Fitting a minibinder to coenzyme PQQ synthesis protein D

This site poses a mixed chemical problem. Exposed strands offer backbone groups that need hydrogen-bond partners, while the side chains on those strands and on nearby helices form greasy surfaces bordered by charges. A binder must accommodate both.

The target is coenzyme PQQ synthesis protein D from Metabacillus litoralis: MKQITLQSVITGKKEIVAADMDGETVMMGIETGKYYNLGKMGGVIWTLVEQPVSVEAVIEQLLGKYEVTRRQCEEEVLSFLNSLDKEGLLEVQ

The starting binder has 64 residues: QILKLRELFNLKTGELSPEDRKLLIEAVKRAREGHPENPKNPGHPDLDAVKNVFKEIIKKIFKR

Predicted structure:
Amino acid sequence: MKQITLQSVITGKKEIVAADMDGETVMMGIETGKYYNLGKMGGVIWTLVEQPVSVEAVIEQLLGKYEVTRRQCEEEVLSFLNSLDKEGLLEVQ
Amino acid sequence: QILKLRELFNLKTGELSPEDRKLLIEAVKRAREGHPENPKNPGHPDLDAVKNVFKEIIKKIFKR
């Protein structure tokens, strides 16, 4: 079982249906019968992983847009991506 | 003020009701019938039609 690291290349699964709800991204998994509210920043990440991308690249893009420390960004992004992966929402190469 | 990223990265999940899941499945099935064979991304039927059903379900769940 792979762990997501800064060097991981990830993609969001294509079968997930997503929509915007007041700037938050909500998704529904037909196969799981679950819904997922990613929030505003989770929605930003979901857009960034629409095509295969490294976690490092995701972090660099967020650091370029937001005033956060690299350390905090890395911790939160990795935690969030692991949550998505635990729910079966990511493909990890 | 220091904005905490944890509050911005918030994954909440829940279960769709059997009725809502059925509505979503049927919407996706109908949208896929307009596509010849399973395309490279079978999770992308006519997204506009599916998103309308999706948004109606969201209104019920989040009372919006």

Nothing here is measured in a lab: both the structures and the verdict on each mutant come from computer prediction. Every mutation is in the binder, and each mutant is made from and compared with the reference, the best design so far.

What follows from L to I at position 5 and I to V at position 58? The modelled interface is about the same, so the starting design remains the reference. Loop residue 5 trades the target's Q72, C73 and E76 for M41 and Y66, keeping V68. In the second helix, the shorter valine loses target M28 but holds M21 and V26.

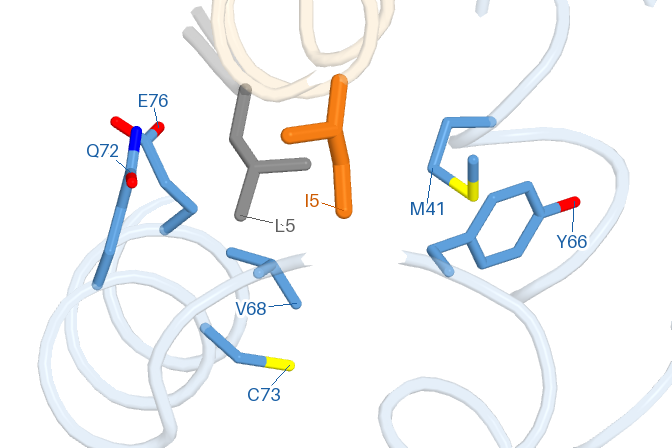
L to I at position 5, near target M41, Y66, V68 and E76, with the old side chain gray, the new one orange and target residues blue. Dashes in these pictures mark polar contacts in a single prediction; the text goes by what most predictions agree on, which may be fewer bonds.

How does L to R at position 16 fare? The modelled interface deteriorates sharply, and the mutant is discarded. This loop leucine lies against target M28, G33, K34 and Y35, with a backbone hydrogen bond to G33. The mutant cannot be placed reliably, but a positive charge plausibly suits this largely nonpolar patch poorly.

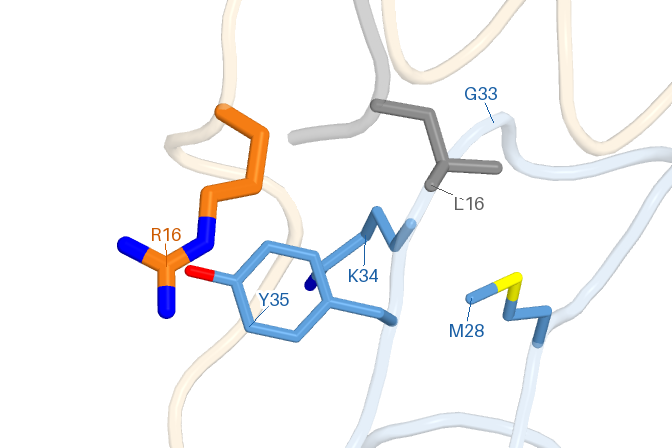
L to R at position 16, overlaid on the reference pose, with target M28, G33, K34 and Y35.

What about F to Y at position 9 with I to A at position 57? The modelled interface deteriorates, and neither is kept. Binder F9 nestles among target M41, G42, I45, E76 and F80, while binder I57 touches M28. Burying a hydroxyl or losing helix bulk could each cost something, but the mutant's placement is too uncertain to tell.

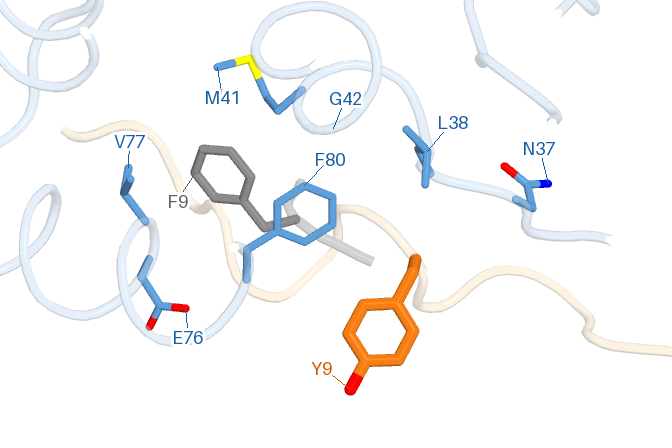
F to Y at position 9, overlaid on the reference pose, with target M41, G42, E76 and F80.

Next, what of L to K at positions 3 and 5, plus F to W at position 9? Little changes in the modelled interface, and the reference stands. Position 3 makes no lasting contact either way, and the lysine at 5 retains only target V68. Tryptophan gives up target G42 and F80 but reaches L62 and V77, suggesting room for a larger ring.

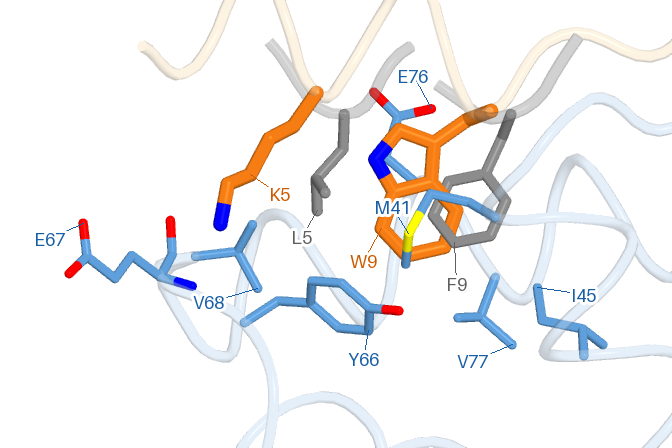
F to W at position 9 and L to K at position 5, with target M41, I45, V68 and V77.

What comes of I to F at position 2, R to Y at position 21 and F to V at position 54? The modelled interface improves, and this mutant becomes the reference. Binder F2 only grazes target E67. In the first helix, tyrosine keeps arginine's hydrogen bond to the target's I30 backbone, loses the one to E31 and adds nonpolar contact with I30. Valine covers less of the target's strands than phenylalanine, retaining V17 and M28. No single mutation can be credited.

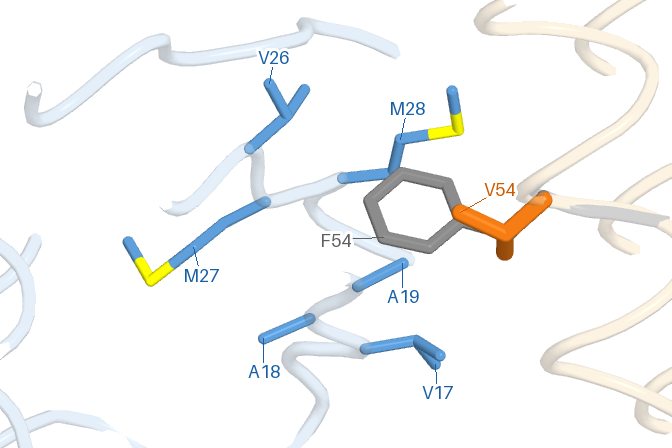
F to V at position 54, with target V17, A19, V26 and M28.

How do L to I at position 24, V to I at position 50 and F to W at position 62 turn out? The modelled interface deteriorates badly, so all are dropped. The original residues touch target M28, V17 and the M21, V26 and Y35 cluster, respectively. All the replacements are hydrophobic, so shape may matter, though no dependable pose emerges to show how.

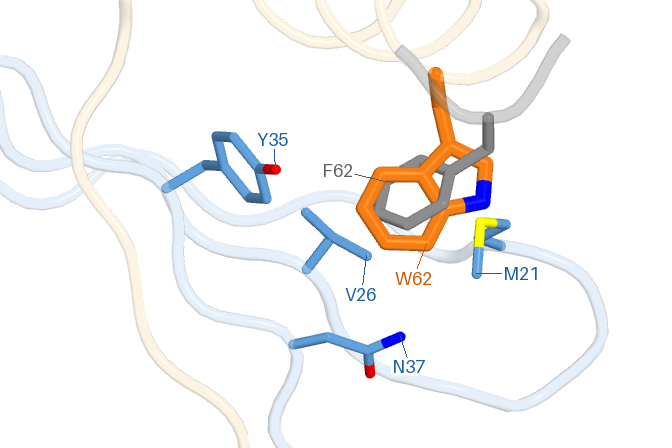
F to W at position 62, overlaid on the reference pose, with target M21, V26, Y35 and N37.

What happens with L to A at position 8 and K to Q at position 12? Together they improve the modelled interface, and both are carried forward. Alanine still touches target M41, and glutamine preserves the binder strand's backbone hydrogen bond to N37. These unchanged contacts leave the gain unexplained.

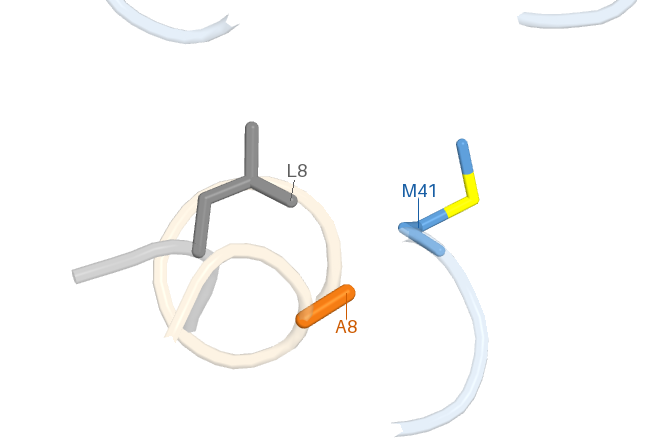
L to A at position 8, with the old binder overlaid on the new pose, beside target M41.

And G to A at position 14, E to T at position 15 and L to I at position 47? A large deterioration of the modelled interface rules them out. Alanine keeps the backbone hydrogen bond to target Y35 and adds contact with it. Threonine skims target G33 and K34, much as glutamate did, and isoleucine brushes V17. The contacts reveal no clear cause.

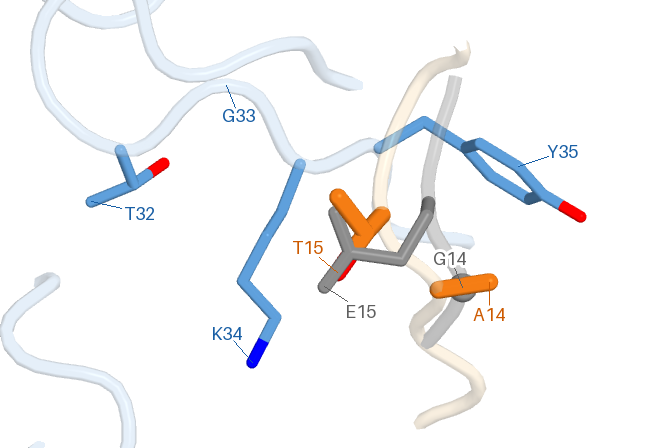
G to A at position 14 and E to T at position 15, with target G33, K34 and Y35.

Where do A to G at position 8 and T to V at position 13 lead? The modelled interface holds roughly steady, and the reference stays. Glycine replaces alanine's contact with backbone hydrogen bonds to target M41 and G42. Valine, shaped much like threonine, still meets target Y36 and E87.

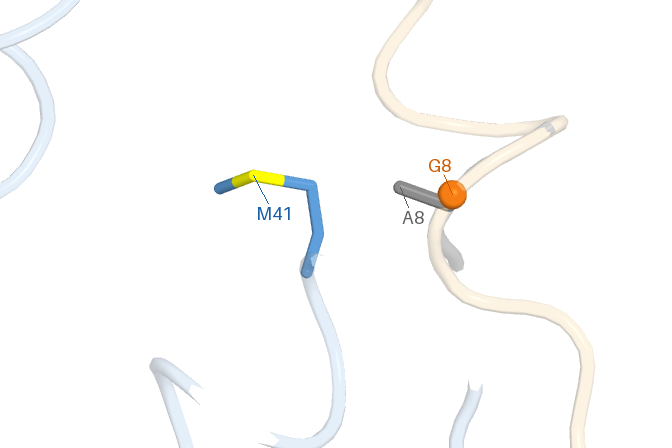
A to G at position 8, beside target M41.

What results from F to H at position 2, A to R at position 8 and L to S at position 24? The modelled interface deteriorates steeply, and the mutant is set aside. Histidine, like phenylalanine, hardly reaches target E67. Arginine leaves target M41 for a salt bridge with E76, and serine weakens the contact with M28. The ion pair may not repay the lost nonpolar contact.

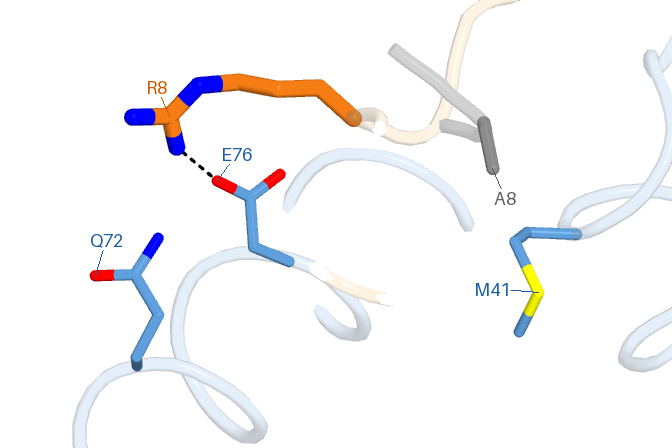
A to R at position 8, with target M41, Q72 and E76.

What does I to M at position 58 do? It improves the modelled interface, giving a new reference. Isoleucine touched target M21 and V26, whereas methionine spans V26, M28 and Y35. Its long, flexible, nonpolar chain probably fits this strand surface better. Elsewhere, binder F9 gains target V77, and binder T13 hydrogen-bonds to the target's Y35 backbone.

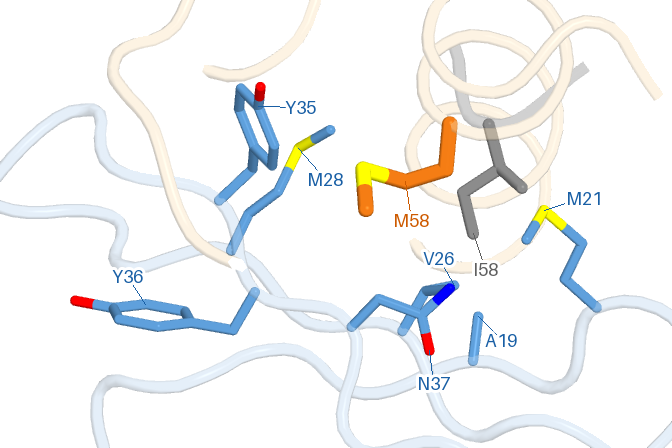
I to M at position 58, with target M21, V26, M28 and Y35.

How about L to E at position 23 with F to M at position 62? Here the modelled interface deteriorates greatly, and neither is retained. Position 23 has no stable target contact before or after. Methionine keeps target M21 but loses the ring's contacts with Y35 and N37, a likely contributor, although the glutamate could affect the binder's own helix.

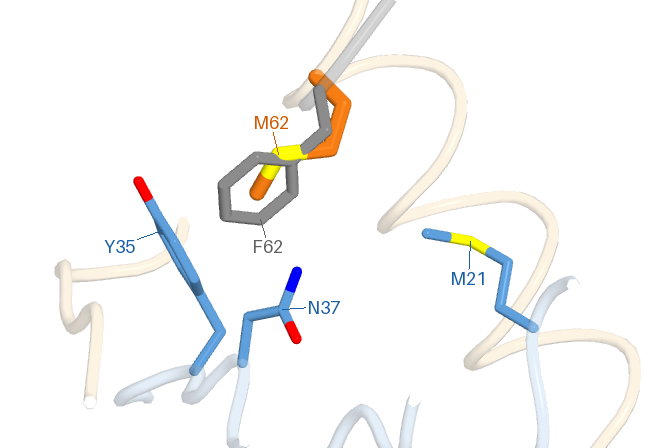
F to M at position 62, with target M21, Y35 and N37.

What is the effect of L to M at position 11 and T to V at position 13? The modelled interface hardly shifts, leaving the reference in place. Methionine retains target L38, S83 and L84 but loses Y36. Valine still touches target Y36 and adds E87, while threonine's hydrogen bond to Y35 disappears, apparently at little cost.

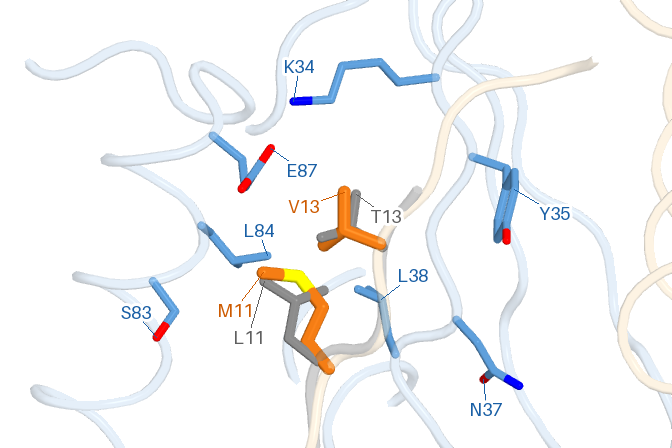
L to M at position 11 and T to V at position 13, with target Y35, L38, L84 and E87.

What about N to G at position 10? The modelled interface is essentially unchanged, and the mutation is not adopted. Both loop residues only skirt target N37, L38 and G39, so this side chain seems to contribute little.

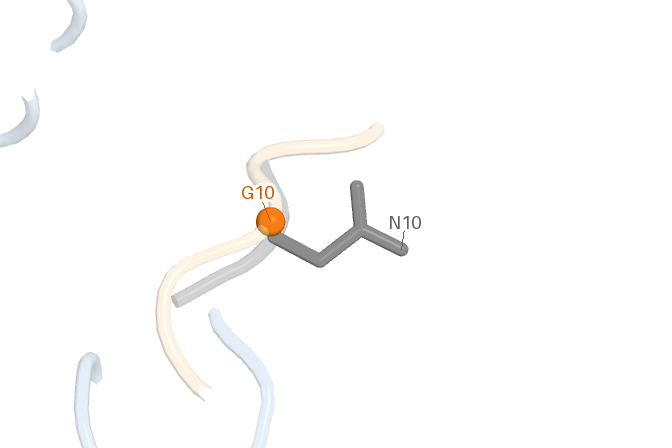
N to G at position 10, with no target residue close enough to draw.

How do F to I at position 9, Q to V at position 12 and E to W at position 15 fare? They cause a severe deterioration of the modelled interface and are discarded. Isoleucine loses target M41, G42, I45 and V77, merely brushing E76, S79 and F80. Valine keeps the backbone bond to target N37, and tryptophan gains contact with T32 and K34. The vacated pocket is the likeliest cause, though it is not tested alone.

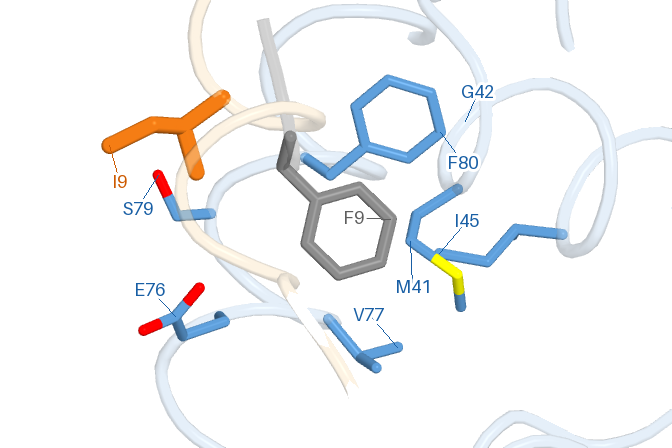
F to I at position 9, with target M41, I45, E76 and F80.

What follows from M to Q at position 58 and K to E at position 59? The modelled interface deteriorates markedly, so the reference stays. Glutamine touches target M21 and V26 but loses M28 and Y35, and glutamate loses lysine's contact with M21. Since valine is tolerated at 58 without reaching M28 or Y35, polarity may matter more than lost reach, though the charge reversal could also contribute.

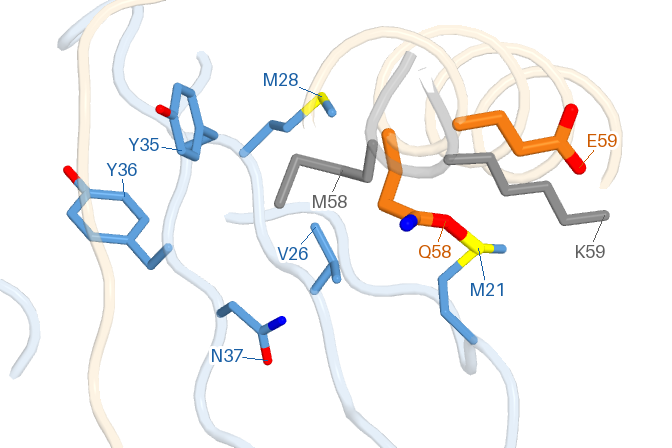
M to Q at position 58 and K to E at position 59, with target M21, V26, M28 and Y35.

The best design carries F2, A8, Q12, Y21, V54 and M58, and its modelled interface is confident and greatly improved over the start: QFLKLREAFNLQTGELSPEDYKLLIEAVKRAREGHPENPKNPGHPDLDAVKNVVKEIMKKIFKR

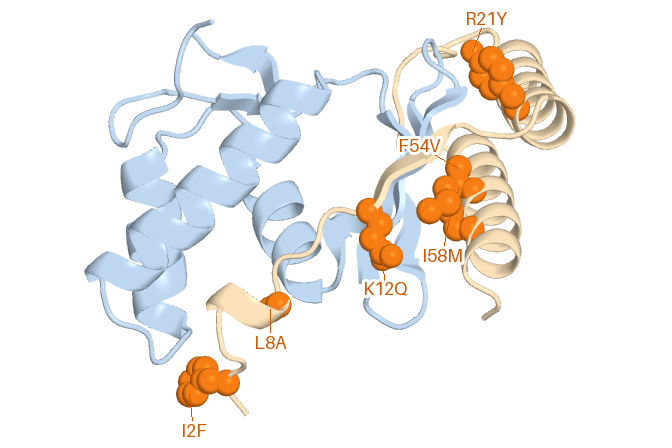
The final complex, with the target pale blue, the binder pale orange and side chains that differ from the start as orange spheres.

The predictions favor a binder whose positions 12 to 14 pair through the backbone with target Y35 and N37, with nonpolar side chains on either side. Toward the target's helices, they favor phenylalanine or perhaps tryptophan at binder position 9, leucine or methionine at 11, and a small residue at 8. Over the target's strands, they favor leucine at 16, methionine at 58 and phenylalanine at 62, with tyrosine at 21 and valine at 54 supported only as part of a group. Binder positions 5, 10 and 13 look tolerant.

The clearest thing to avoid is arginine at binder position 16. Evidence from combined mutations also cautions against polar residues at 24 and 58, tyrosine or isoleucine at 9, arginine at 8, and replacing G14 or F62.